User: Which surface of the human Nischarin PX domain does this minibinder cover?

Target: REAEPAKEARVVGSELVDTYTVYIIQVTDGSHEWTVKHRYSDFHDLHEKLVAERKIDKNLLPPKKIIGKNSRSLVEKREKDLEVYLQKLLAAFPGVTPRVLAHFLHFHFYE

Starting binder: SAEGARQARIRELKRQLRQLHAILFPLTLRASRALRAIRRIEATGLSEGEKARRAAPFRREYAALSRILRRLERRSNRKMRAVDRLRQ

Predicted structure:
């Protein structure tokens, strides 16, 4: 039942926009690749929608941390944890990608 | 037909978005690496003066890349909105 994933998402870095960090997501779909930028609250919004629709585990997303939210250690941990989160989401939906996830990763602009 | 023309326009916009991505992606990675270097320096126990001196080339690179990225990202966003409008 194992197959190579057709879609992959990696968190390849971050940028500071005003007072908040955005995470840079590299999306791969066969020979096509593009980037999407999201802040942590965008992931939280995506997660809430997916929990409501697809009954994924509510604890899948790492918890929001308020103290030190732009600190180097939190940002680096979030890069890794959000990558794992996206990889788990893509693995949970290997067939039809939920609309909210497809929009989050910009599939409708690049596929 | 009107539907055929609309779909052709969507396909052309998506092609242009892929072309913009090919330019945007390496610049985005380089900007992120510069920011990571700045954060690494800021996390040291060095004096504020030494932090500023060591971070300066990375801050200059980040600023230059951010200006370029902003212009290209505005173009990309306009094309994305055009695709959305055509699909309504």

Reply: Its two helices lie across the target's strands, reaching an aromatic patch at target F109 and Y110 on one side and target R72 on the other. All structures here are computed, and every verdict on binding comes from a prediction, not a measurement.

User: Binder M80 rests against target H106, F109 and Y110. What does M80I do?

Reply: Predicted affinity decreases sharply, leaving no reliable pose. Branched isoleucine may fit less easily than flexible methionine in this setting.

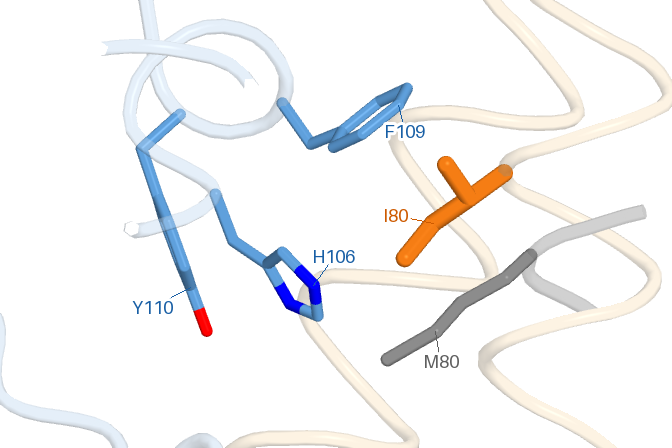
M80I is shown near target H106, F109 and Y110, with the old side chain gray, the new orange and the target blue. The close-ups each come from a single predicted structure, whose polar contacts are dashed; only those that persist from model to model count as bonds in the text.

User: What about H21W/R36N/E73Q? H21 touches target W34 and Y110, while R36 and E73 form salt bridges with target E79 and K37.

Reply: Predicted binding is greatly reduced, and the binder's placement is uncertain. Added bulk or lost charge pairing could be responsible.

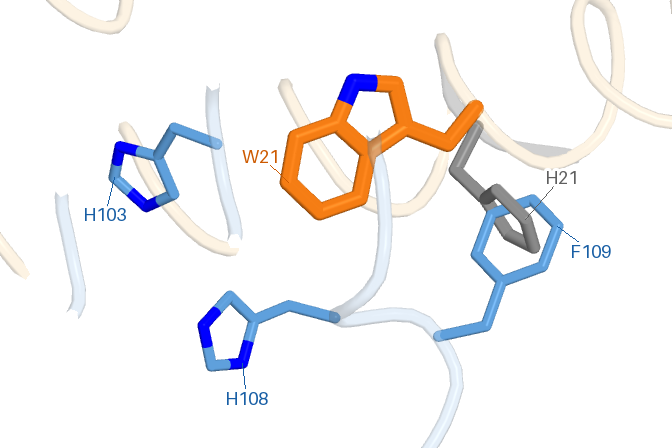
H21W appears with target H103, H108 and F109, the old binder overlaid on the new pose.

User: And L29M, where leucine contacts target V12?

Reply: This replacement is predicted to be very harmful. No dependable pose emerges, so contacts cannot explain why.

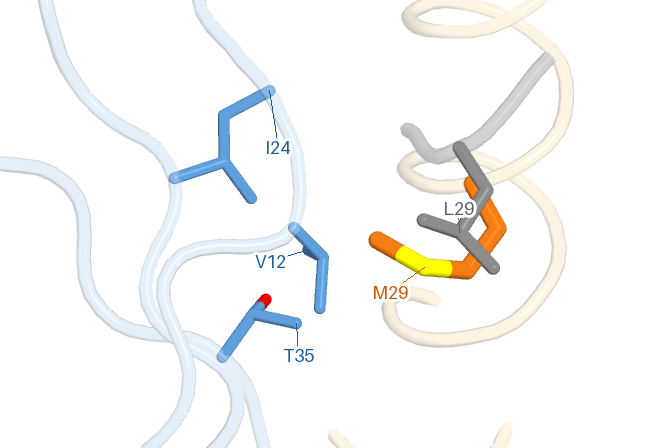
L29M is shown beside target V12, I24 and T35.

User: How does R39Y/R40Y/M80I fare? R39 hydrogen-bonds to target S14 and touches target R72 and V75, R40 grazes that same arginine, and M80 sits on the aromatic patch.

Reply: Predicted binding is essentially unchanged. Y39 keeps target R72 and V75, Y40 remains peripheral, and I80 retains only target F109. Binder Y62 gains contact with target E15 and L16, which may help offset the isoleucine.

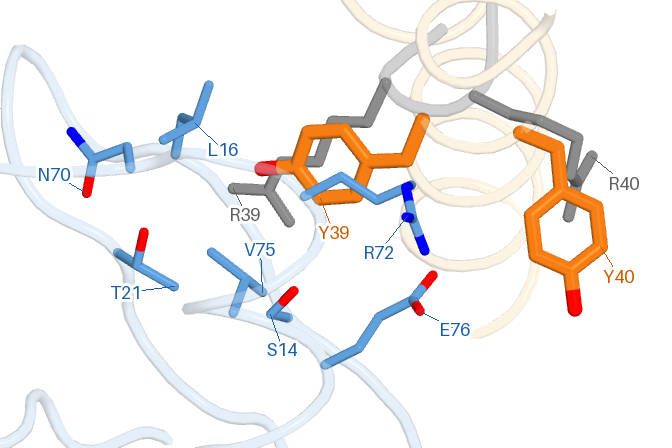
R39Y/R40Y is shown with target S14, R72, V75 and E76.

User: Consider K14V/L35V/R39Q. K14 touches target F109 and bonds to the target E111 backbone, L35 meets target E15, and R39 reaches target S14, R72 and V75.

Reply: The combination is predicted to be harmless, but the start remains the baseline. V14 only brushes the aromatic patch, V35 keeps target E15, and Q39 keeps target R72. New salt bridges, from binder R18 to target E111 and binder R36 to target E76, may compensate for the losses.

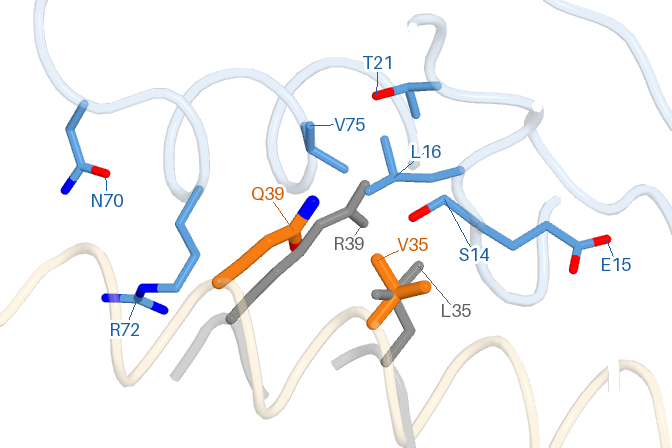
R39Q and L35V appear near target S14, E15 and R72.

User: What if E73Q alone removes the charge paired with target K37?

Reply: It is predicted to diminish binding severely, with no trustworthy pose. Glutamine is about the size of glutamate, so the negative charge probably matters.

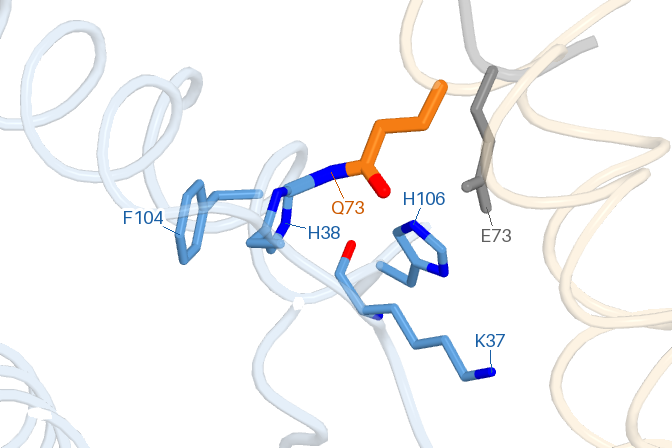
E73Q appears with target K37, H38, F104 and H106, the old binder overlaid on the new pose.

User: And H21N/R39F/D84M? H21 lies against target W34 and Y110, R39 against target S14, R72 and V75, and D84 against target F109.

Reply: Predicted affinity increases, and this design becomes the baseline. N21 adds hydrogen bonds to the backbone of target E33 and T35, F39 rests on target R72, and M84 on target F109. An aromatic ring can pair well with arginine, although no replacement's share is isolated.

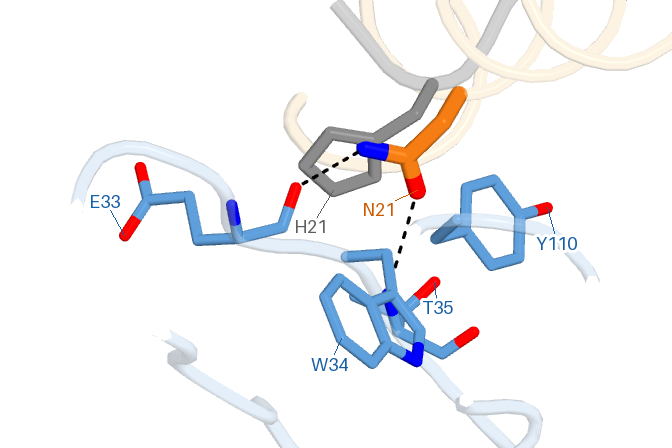
H21N is shown with target E33, W34, T35 and Y110.

User: What comes of S32H/E73D/V83M? S32 bonds to the target S14 backbone, E73 pairs with target K37, and V83 touches target F109.

Reply: Predicted binding is about the same, so the baseline stays. All those contacts survive, and binder H32 also leans on target G13 and S14. Aspartate is probably tolerated because it keeps the charge.

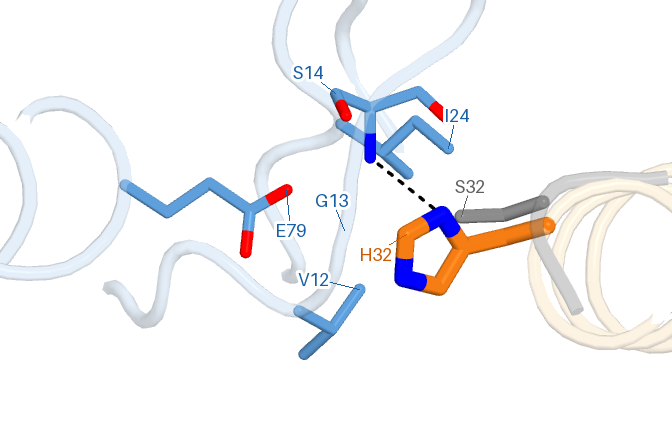
S32H appears beside target V12, G13, S14 and I24.

User: How about N21H/F39R/R67G? N21 bonds to the backbone of target E33 and T35, F39 meets target R72, and R67 has no lasting target contact.

Reply: This design is predicted to be harmful and is set aside. H21 trades the backbone bonds for a hydrogen bond to target Y110, and R39 regains target S14 and V75. Binder R40 now lies near target R72, so crowded positive charge may contribute, as may glycine's tendency to loosen helices.

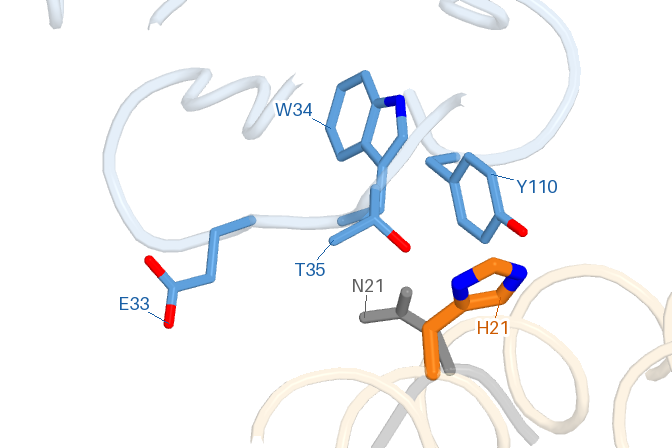
N21H is shown among target E33, W34, T35 and Y110.

User: And N21H/S32V? Both old residues bond to the target backbone, N21 at target E33 and T35, and S32 at target S14.

Reply: The pair is predicted to boost binding greatly and becomes the baseline. H21 touches and hydrogen-bonds to target Y110, while V32 settles against target V12 and I24. Matching valine to those nonpolar side chains is a plausible reason, though S32V is not examined alone.

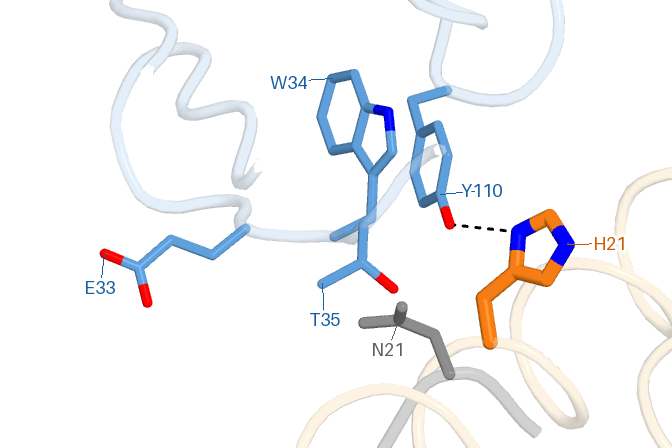
N21H appears with target E33, W34, T35 and Y110.

User: What does R36K/V83I/M84E do? R36 now bonds to the target V12 backbone, V83 touches target F109, and M84 touches target H103 and F109.

Reply: Predicted binding is improved, and all three replacements carry forward. K36 keeps the backbone bond, I83 stays on target F109, and E84 hydrogen-bonds to target H108. Fuller packing on the ring or the new polar contact could account for it.

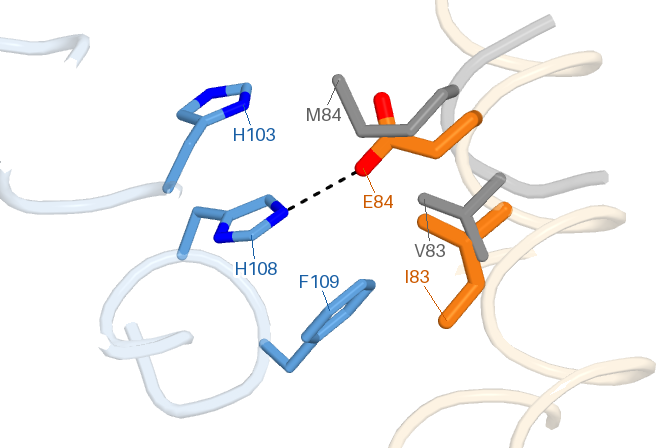
M84E and V83I are shown near target H103, H108 and F109.

User: Take H21L/E73L/M80L. H21 contacts target W34 and Y110, E73 pairs with target K37, and M80 meets target H106 and F109. What happens?

Reply: Predicted affinity decreases steeply, and the binder cannot be placed reliably. Leucine supplies neither histidine's hydrogen bond nor glutamate's charge. The result agrees with E73Q, though any of these replacements may contribute.

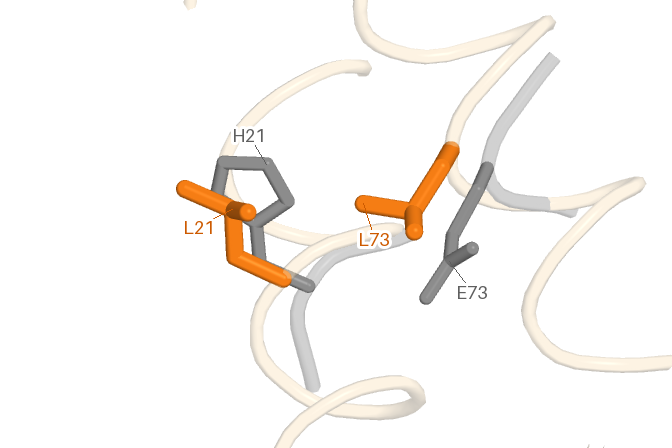
H21L/E73L is shown with the old binder overlaid on the new pose and no target residue near enough to draw.

User: And F25H/Y62K/M80I? F25 covers target Q26, E33, W34 and T35, Y62 hydrogen-bonds to target E15, and M80 touches target H106 and F109.

Reply: Predicted binding is reduced, so the baseline holds. H25 bonds to target E33 and K62 forms a salt bridge with target E15, but H25 loses target T35 and I80 loses target H106. The new polar contacts apparently do not repay the lost packing.

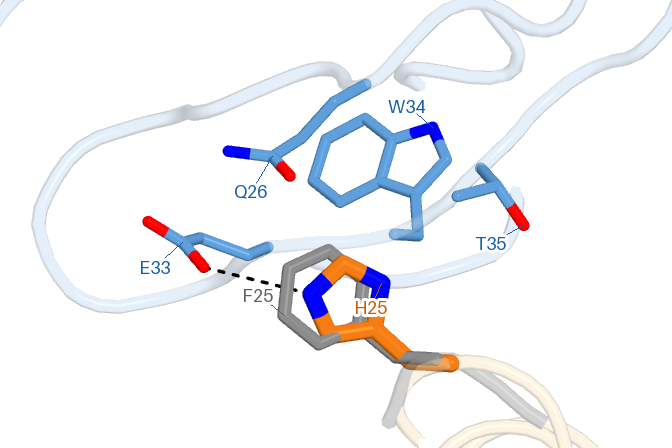
F25H appears against target Q26, E33, W34 and T35.

User: What about L20I/F39R? L20 makes no consistent target contact, and F39 rests on target R72.

Reply: Together they are predicted to diminish binding and are not kept. R39 gains a bond to the target S14 backbone and a salt bridge with target E79, yet binder K14 and H21 lose packing on the aromatic patch. Both designs containing F39R fall behind, suggesting that phenylalanine suits this spot better, though neither isolates it.

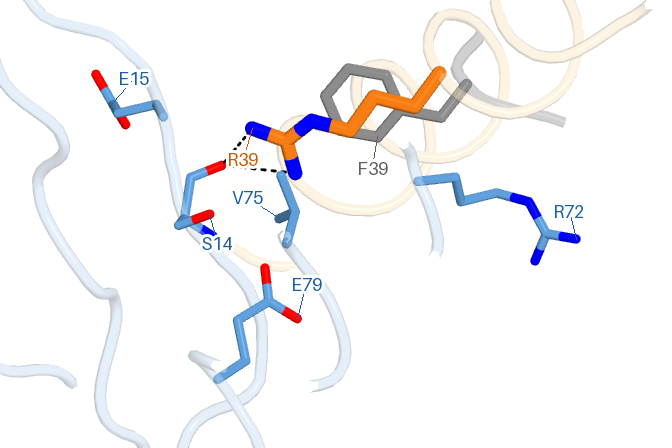
F39R is shown with target S14, R72 and E79.

User: L17 touches target F109. How does L17V fare?

Reply: It is predicted to be helpful and joins the baseline. V17 still meets target F109, binder R18 now packs against that residue and bonds to its backbone, and binder K14 bonds to the target H108 backbone in place of binder R87. The smaller side chain may let its neighbours settle closer.

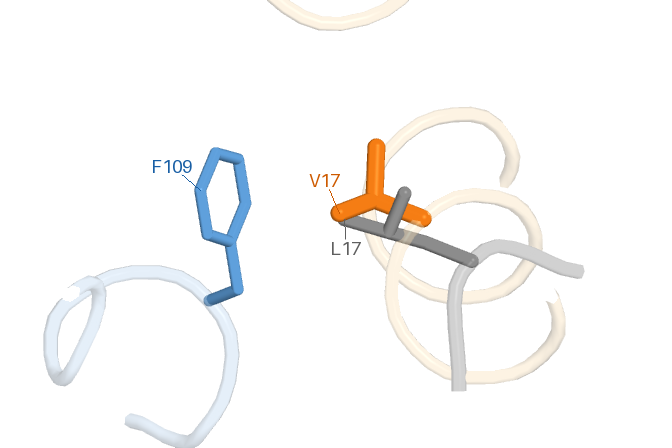
L17V appears beside target F109.

User: And K14Y/T28Y/E84S? K14 contacts target H108 and F109, T28 sits on target T35, and E84 now only skims target H103.

Reply: Predicted affinity decreases greatly, with no credible pose. The tyrosines may be too bulky, but the cause is unresolved.

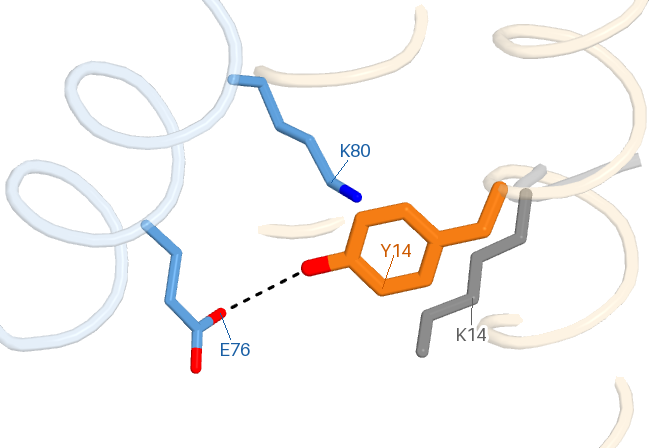
K14Y appears with target E76 and K80, the old binder overlaid on the new pose.

User: Which design ranks highest overall?

Reply: The one carrying L17V/S32V/R36K/R39F/V83I/D84E, whose predicted binding is greatly improved over the start and whose interface is confidently modelled.

Its sequence: SAEGARQARIRELKRQVRQLHAILFPLTLRAVRALKAIFRIEATGLSEGEKARRAAPFRREYAALSRILRRLERRSNRKMRAIERLRQ

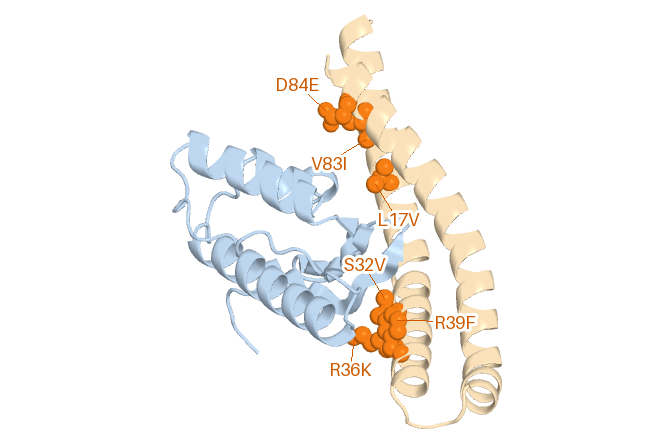
The whole complex shows the target in pale blue and the binder in pale orange, with side chains that differ from the start as orange spheres.

User: What does this target want from a binder?

Reply: The predictions favor nonpolar side chains around target F109: compact valine at binder position 17, methionine at 80 and isoleucine at 83, with binder K14 and R18 bonding to the nearby backbone. They also favor a hydrogen-bonding residue at 21 by target Y110, phenylalanine at 25 across the strands, valine at 32 against target I24, and phenylalanine at 39 beside target R72, although these preferences rest on combined replacements. Position 73 should stay acidic to pair with target K37.

They argue against neutralizing that charge and against methionine at 29. More tentatively, they disfavor isoleucine at 80, arginine at 39, and large aromatics at 14, 21 or 28.